Reshaping a nanobody interface against a bacterial sensor protein

The starting design is a nanobody that sits with all three of its binding loops, CDR1, CDR2 and CDR3, against a two-component hybrid sensor and regulator from Caballeronia sordidicola. All structures and binding changes described here are predicted by a model, and experiments might show something different.

The target, possibly one domain of the full protein: MRVLIVDDYKDGAEALAAYLSFKAMECRIALGGRQAIELATAWQPDVIIMDISMPGIDGFEATLALRRDLRAGNTVIIAFTALDEADVLGHLSHPTFDGYCQKGQPPDVLVALIWFFVRAG

The starting nanobody: QVQLQESGGGSVQAGGSLRLSCVASGSISDFNRMDWYRQAPGKQRELVAGIIEDVILKYGDFVKGRFTISRDNAKNTVYLQMDSLKPEDTAVYYCAARVRRRIRLVDRYWGHGTQVTVSS

This is the structural model for those sequences.
Amino acid sequence: MRVLIVDDYKDGAEALAAYLSFKAMECRIALGGRQAIELATAWQPDVIIMDISMPGIDGFEATLALRRDLRAGNTVIIAFTALDEADVLGHLSHPTFDGYCQKGQPPDVLVALIWFFVRAG
Amino acid sequence: QVQLQESGGGSVQAGGSLRLSCVASGSISDFNRMDWYRQAPGKQRELVAGIIEDVILKYGDFVKGRFTISRDNAKNTVYLQMDSLKPEDTAVYYCAARVRRRIRLVDRYWGHGTQVTVSS
């Protein structure tokens, strides 16, 4: 399973990548929204873990761009952010994220969400 | 395809405890998401707690450590232990399931609800 971690905070993204790799996930990191769009198109991850508050192209803009790309139409995108869920959901004109996980929770919460969205039932 | 049946509701005095159960039947697995919601008369339905397998995802802000969600996958049952109950907790409590059929296709199922009444 391929997981793209999108976060402009390099050290945090690398720590999460190490944790998910220990859980047998193949991880790559994008340090911003533009790189996220490029890697998602080229590498075709199964799941994108998308930070919202990033300089330049933010996570809302990156997600909208990915949803308009035919190659990324089936990609699961989980918002992974310090923002409250209400702020993320209140921003939506369309449901563009498949899931939401607030930063600061135990990482097992994110792992459970990843498996919920990518495992067949 | 999935049916949910709540039980364990009833009347209790403030400060008391109740344990709600929700038995799931049909096409459901350990990786399906299970939630408890509640709805008081004239109010919007609000999330109480959510769980995937045995990982607790979140509690509603009003819970403040008083309720605990848990799951017995062998019995296809999710529980809500409710302690230190307040009159404000009076509501119909609903079990819900979110079942992923394919990547990005999620079906949602509701139980019929169980009444919880907390008297002063």
């Amino acid at each position: 399973m391929r997981v793209l971690i999108v976060d402009d905070y390099k050290d945090g993204a690398e720590a999460l990548a190490a944790y998910l790799s220990f859980k047998a996930m193949e991880c790559r990191i994008a340090l911003g929204g533009r790189q996220a769009i490029e890697l998602a198109t080229a590498w075709q991850p199964d799941v994108i873990i998308m930070d919202i508050s990033m300089p330049g192209i933010d996570g809302f803009e990156a997600t909208l761009a990915l949803r308009r790309d035919l190659r990324a139409g089936n990609t699961v995108i989980i918002a992974f952010t310090a923002l409250d869920e209400a702020d993320v959901l209140g921003h939506l004109s369309h449901p563009t994220f498949d899931g939401y996980c607030q930063k600061g929770q135990p990482p097992d919460v994110l792992v459970a969400l990843i498996w919920f969205f990518v495992r067949a039932g | 395809q999935v049916q949910l049946q709540e039980s364990g509701g009833g009347s209790v005095q403030a400060g008391g405890s109740l344990r709600l159960s929700c038995v799931a039947s049909g096409s459901i697995s350990d990786f399906n998401r299970m939630d408890w919601y509640r709805q008081a008369p004239g109010k919007q339905r609000e999330l109480v707690a959510g769980i995937i397998e045995d990982v607790i995802l979140k509690y509603g802000d009003f819970v403040k450590g008083r309720f605990t969600i848990s799951r017995d996958n062998a019995k296809n049952t999710v529980y809500l232990q409710m302690d230190s109950l307040k009159p404000e907790d009076t509501a119909v409590y609903y079990c819900a399931a979110r079942v992923r059929r394919r990547i990005r296709l999620v079906d949602r199922y509701w139980g019929h609800g169980t009444q919880v009444t907390v008297s002063s």

Residues are numbered sequentially along each chain, without an antibody numbering scheme. In CDR2, Ile52, Val55 and Leu57 lie along the target helix bearing Ala112, Leu113 and Phe116, while Lys58 pairs with target Glu85. From CDR1, Phe31 rests on target Arg119 and Arg33 on Phe116. In CDR3, Val106 also meets Phe116, Arg100 hydrogen-bonds to the backbone where the helix ends, and Arg104 forms a salt bridge with target Asp98. Each variant is made from the best design so far, called the template.

With Arg100Phe + Arg104Tyr, computed binding goes down. Phenylalanine cannot donate the side-chain hydrogen bonds that Arg100 makes to the target backbone, and tyrosine has no charge to pair with target Asp98. Either loss could matter, but the variant has no reliable pose in which to check.

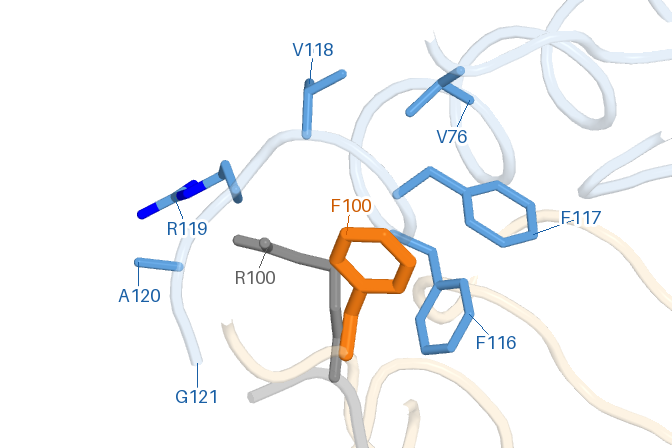
Arg100Phe overlaid on the template's pose near target Phe116 to Gly121, with the old side chain gray, the new one orange and the target blue. Each close-up shows one of several predicted models, with close polar atoms joined by dashes; some don't hold up in repeat predictions, and the text doesn't count them.

Val55Ile + Ile56Pro also lowers computed binding. In the template, Val55 nestles against target Asp108, Val109 and Ala112, while Ile56 only grazes Val109. The variant's placement is uncertain; the extra carbon may crowd the helix, or proline may distort CDR2.

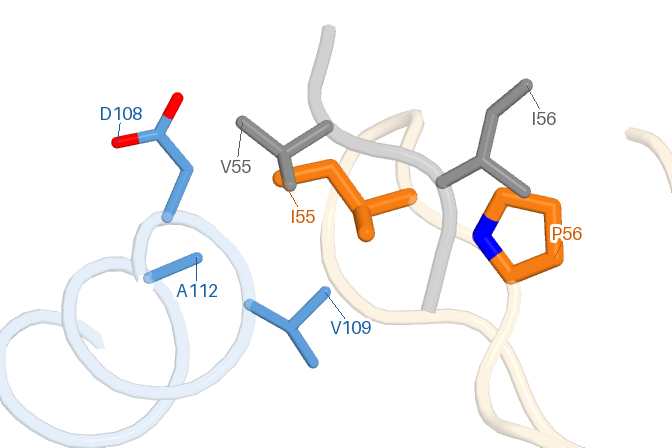
Val55Ile + Ile56Pro beside target Asp108, Val109 and Ala112.

For Asp30Ser + Ile103Pro, computed binding goes up sharply, and this variant becomes the template. The contacts do not explain the gain. Position 30 has no persistent partner before or after, position 103 trades a glancing touch on target Asn74 for one on Val76, and Arg100 loses its packing on target Arg119. Proline may steady CDR3, or removing a charge from CDR1 may help.

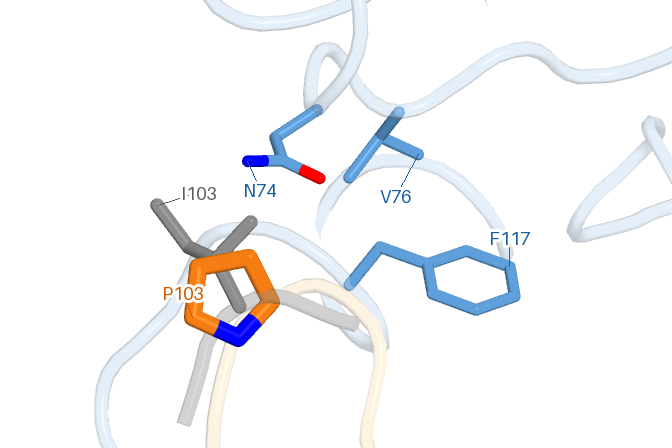
Ile103Pro with target Asn74, Val76 and Phe117.

On this template, Phe31Leu + Arg98Lys brings computed binding down. Phe31 lies against target Trp115 and Arg119, whereas the smaller leucine finds no lasting contact. Binder position 98 meets target Phe116 with either side chain, so the lost ring is the likelier cause, though the pair does not isolate it.

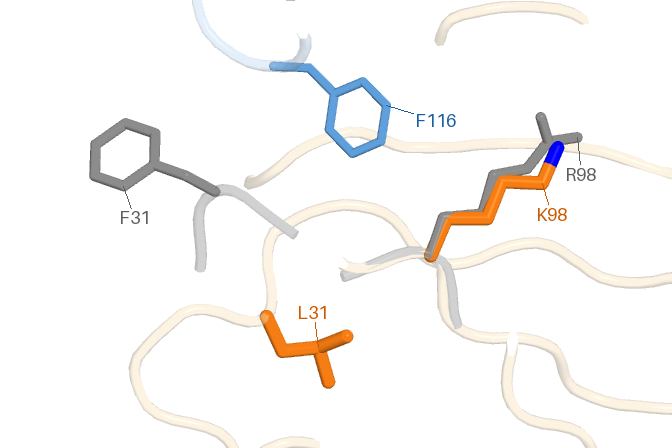
Phe31Leu + Arg98Lys near target Phe116, with the template overlaid on the variant's pose.

Ile56Glu + Val106Ile sends computed binding far down. The first substitution puts a charge at the edge of the CDR2 contact, near target Val109 and its acidic neighbor Asp108. The second enlarges a side chain already resting on target Phe116. Repulsion and crowding are both plausible, but the new contacts cannot be read with confidence.

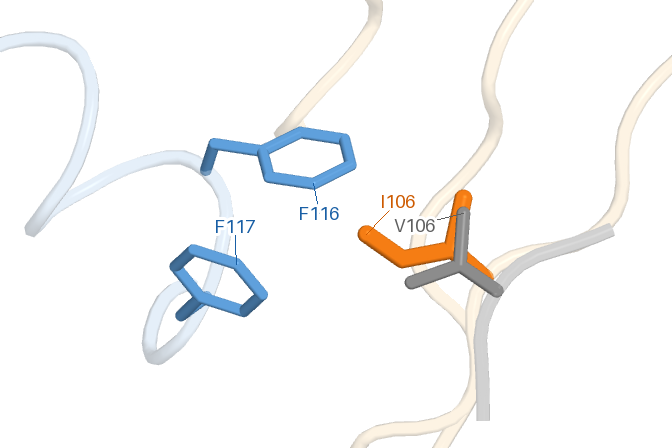
Val106Ile overlaid on the template's pose beside target Phe116 and Phe117.

Phe31His + Arg108Thr leaves computed binding about level, and the template is kept. Histidine gives up target Trp115 but still lies against Arg119 and adds a hydrogen bond to it, which may be an even exchange. Binder position 108, in CDR3, makes no sustained contact as either arginine or threonine.

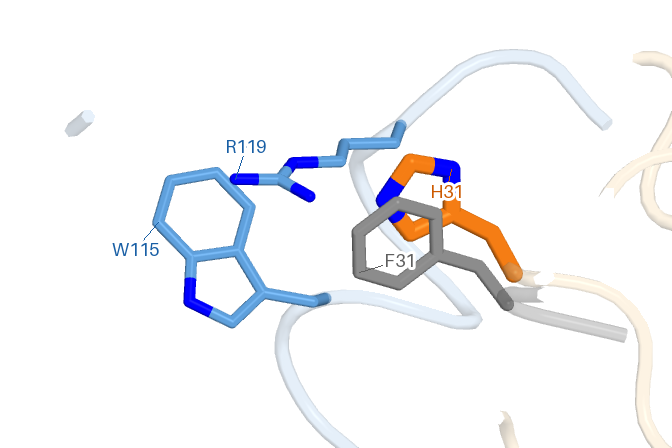
Phe31His with target Trp115 and Arg119.

With Phe31Leu + Glu53Asp, computed binding falls. Leucine again loses the ring's contacts with target Trp115 and Arg119. In CDR2, Asp53 gains a salt bridge to Arg119 that Glu53 lacks here, and binder Ser30 reaches target Gly121. These additions apparently fail to make up for the packing lost at position 31.

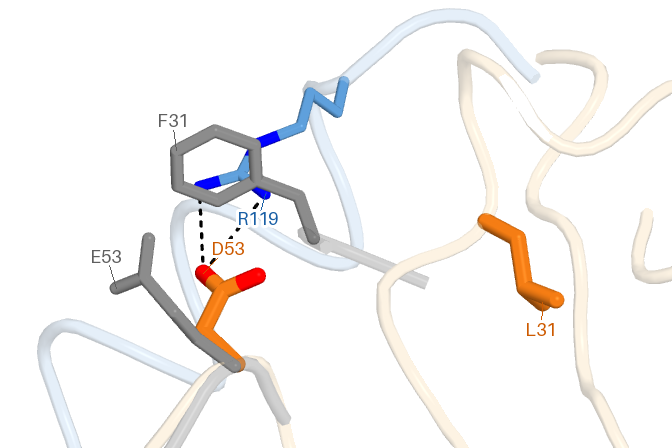
Phe31Leu + Glu53Asp near target Arg119, with the template overlaid on the variant's pose.

Leu57His + Arg100Trp produces a large drop in computed binding. Leu57 makes a hydrophobic contact with target Leu113, for which polar histidine is probably a poorer match. Arg100 bonds to the backbone of target Phe116, Phe117 and Arg119. The end of a helix exposes carbonyl oxygens that suit a positive hydrogen-bond donor, and bulky, neutral tryptophan is unlikely to serve them as well. No dependable pose emerges to distinguish these explanations.

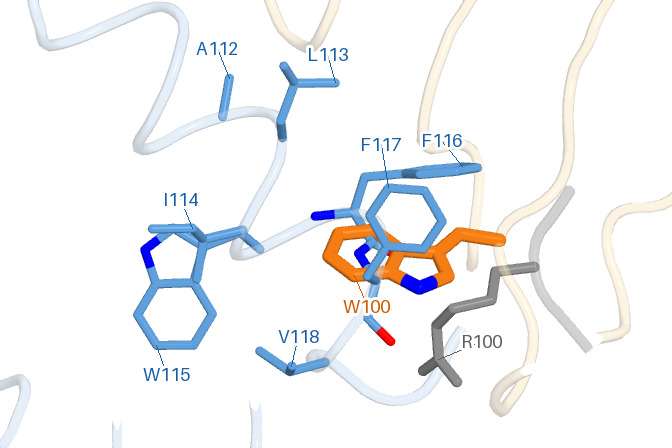
Arg100Trp overlaid on the template's pose along target Ala112 to Val118.

Under Phe31Leu + Pro103Ile, computed binding goes down steeply. The variant removes the ring that meets target Trp115 and Arg119, restores the original residue at 103, and cannot be placed reliably. The fall exceeds those of the earlier Leu31 variants, which suggests, without proving, that Pro103 is useful despite its faint contact.

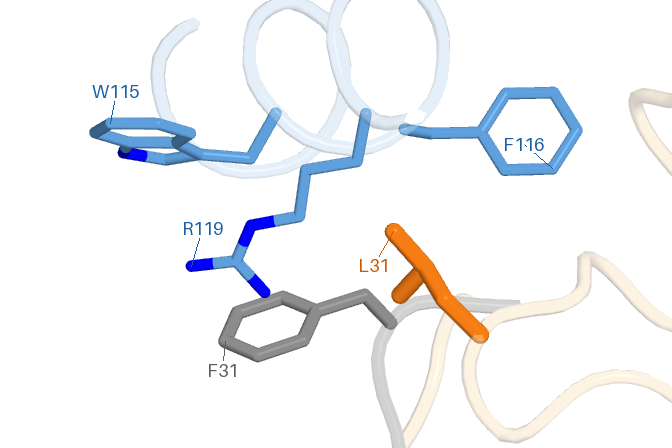
Phe31Leu with target Trp115, Phe116 and Arg119.

Val55Ile alone drives computed binding far down. Here the cause is isolated to a single added methylene group. The resulting pose is uncertain, but valine's seat against target Asp108, Val109 and Ala112 probably has no room to spare. A chemically conservative substitution can be costly where the fit is close.

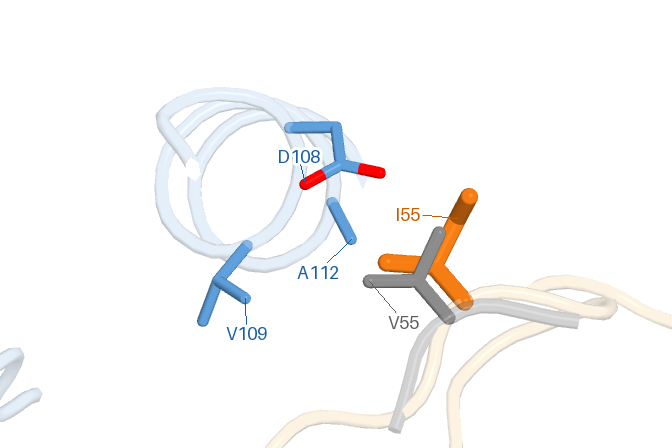
Val55Ile beside target Asp108, Val109 and Ala112.

Asn32Arg + Arg100Asp likewise lowers computed binding greatly. Asn32 only brushes target Phe116, and arginine would bring bulk and charge to that hydrophobic spot. Aspartate at 100 is short, negative and unable to donate hydrogen bonds to the carbonyls at the helix end. Both readings rest on the template, since the variant settles into no clear pose.

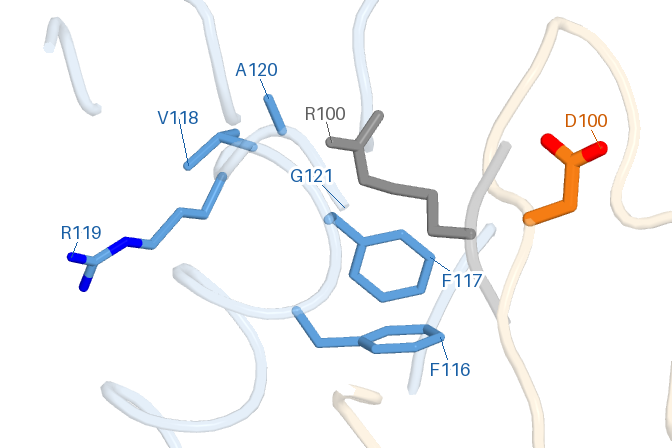
Arg100Asp overlaid on the template's pose near target Phe116 to Gly121.

With Arg33Ile, computed binding goes up, and the substitution is carried forward. Both side chains contact target Phe116, but isoleucine offers a compact, uncharged surface that may suit the ring better. Binder Glu53 now forms a salt bridge with target Arg119, perhaps helped by the removal of a positive charge. Phe31 shifts from target Trp115 to Gly121 and Arg104 bonds to the backbone of target Gly73, while Ile52 and Arg100 each lose some packing. One substitution can thus adjust contacts in every loop.

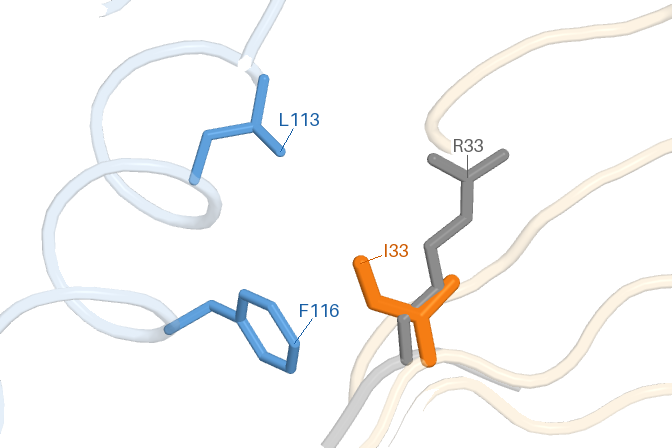
Arg33Ile with target Leu113 and Phe116.

Repeating Phe31Leu + Pro103Ile on the new template takes computed binding down, though less severely than before. Leu31 meets target Phe116 in place of Arg119 and Gly121, and Ile103 rests on target Val118, where proline only skims Val76 and Phe117. The Glu53 salt bridge disappears. That loss, or a more flexible CDR3, may outweigh the new packing.

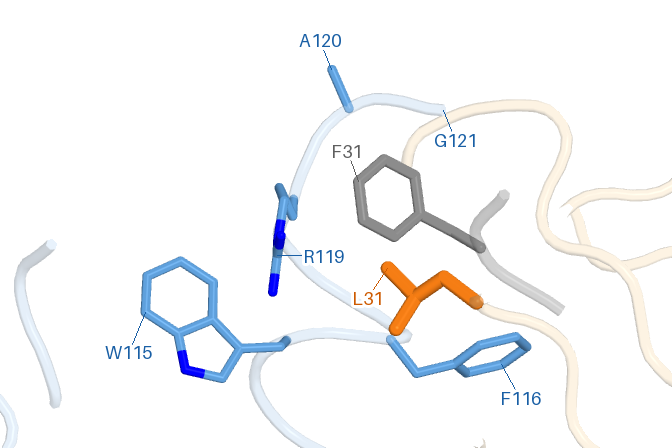
Phe31Leu among target Trp115, Phe116, Arg119 and Gly121.

For Arg98Asn + Arg104His, computed binding falls a long way. Binder Arg98 has only a marginal contact with target Phe116 in this template. Arg104, however, pairs with target Asp98 and hydrogen-bonds to Asn74 and the Gly73 backbone, despite the like charge of target Arg67 nearby. Shorter, mostly neutral histidine probably cannot sustain this network, although the variant's own contacts are unresolved.

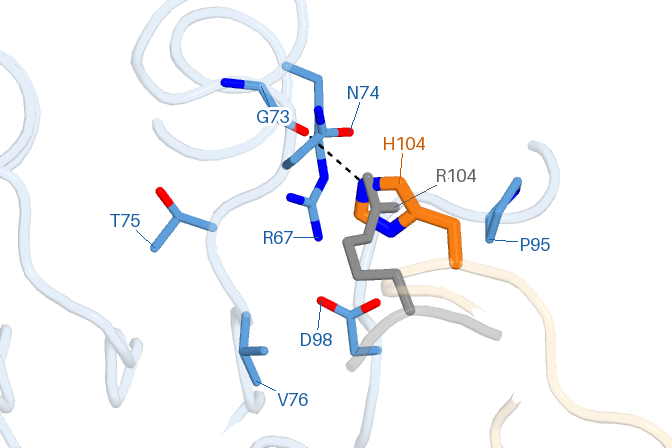
Arg104His among target Arg67, Gly73, Asn74 and Asp98.

Phe31Met + Ile52Phe raises computed binding greatly and gives a new template. Phe52 keeps isoleucine's contacts with target Ala112 and Phe116 and extends to Trp115. Flexible Met31 moves from target Arg119 to Phe116 while retaining Gly121, and Val55 loses touch with target Val109. The pair seems to cover the aromatic face of the helix more fully, but neither substitution can be credited alone.

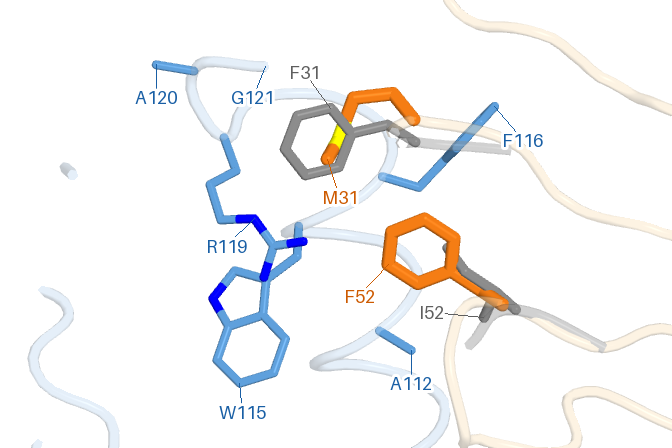
Phe31Met + Ile52Phe with target Ala112, Trp115, Phe116 and Gly121.

With Met31Val + Leu57Pro, computed binding goes far down. Valine is probably too short to span target Phe116 and Gly121 as methionine does. Proline removes the leucine that meets target Leu113 and may also bend the CDR2 backbone. The predicted complex is too uncertain to confirm either effect.

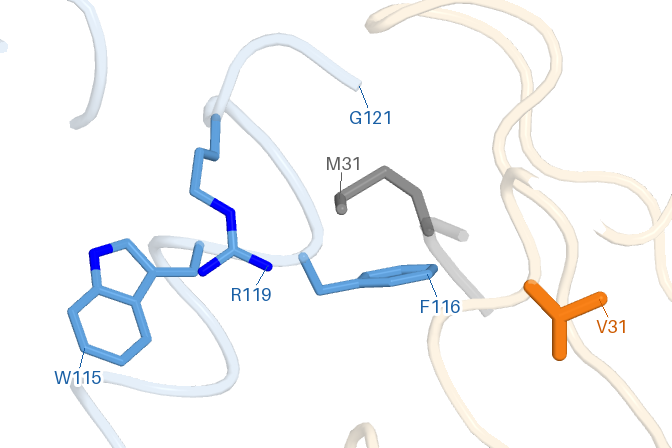
Met31Val overlaid on the template's pose near target Trp115, Phe116, Arg119 and Gly121.

The best design therefore carries Asp30Ser + Phe31Met + Arg33Ile + Ile52Phe + Ile103Pro. Its computed binding is far above that of the starting nanobody, and its interface is predicted with confidence.

Its sequence: QVQLQESGGGSVQAGGSLRLSCVASGSISSMNIMDWYRQAPGKQRELVAGIFEDVILKYGDFVKGRFTISRDNAKNTVYLQMDSLKPEDTAVYYCAARVRRRPRLVDRYWGHGTQVTVSS

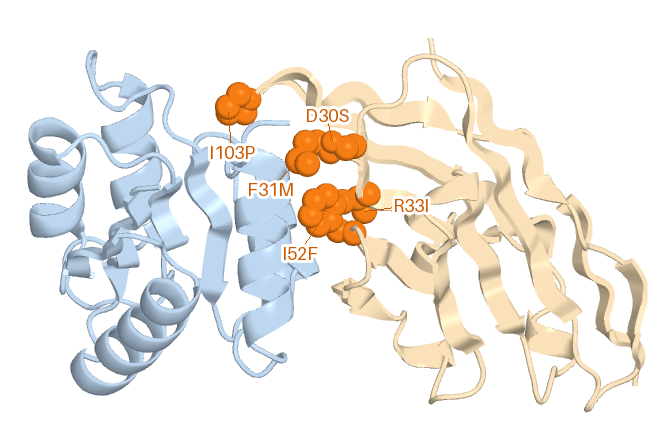
The final complex, with the target pale blue, the binder pale orange and side chains that differ from the start as orange spheres.

Against this target, the predictions favor hydrophobic cover for the helix around Phe116, bordered by polar anchors. On the binder, that cover comes from flexible Met31, aliphatic Ile33 and Val106, and an aromatic ring at 52 that reaches target Trp115. A small valine at 55 fits against target Ala112, and leucine at 57 against Leu113. The anchors are Arg100 at the helix end, Arg104 at target Asp98, Lys58 at target Glu85 and Glu53 at target Arg119. Ser30 and Pro103 are favored as a pair, possibly through loop shape.

The clearest thing to avoid is isoleucine at 55. The predictions also disfavor every variant that replaces Arg100 or Arg104, puts leucine or valine at 31, enlarges Val106, or introduces proline or a polar side chain at 56 or 57, although each of these is seen only alongside another substitution.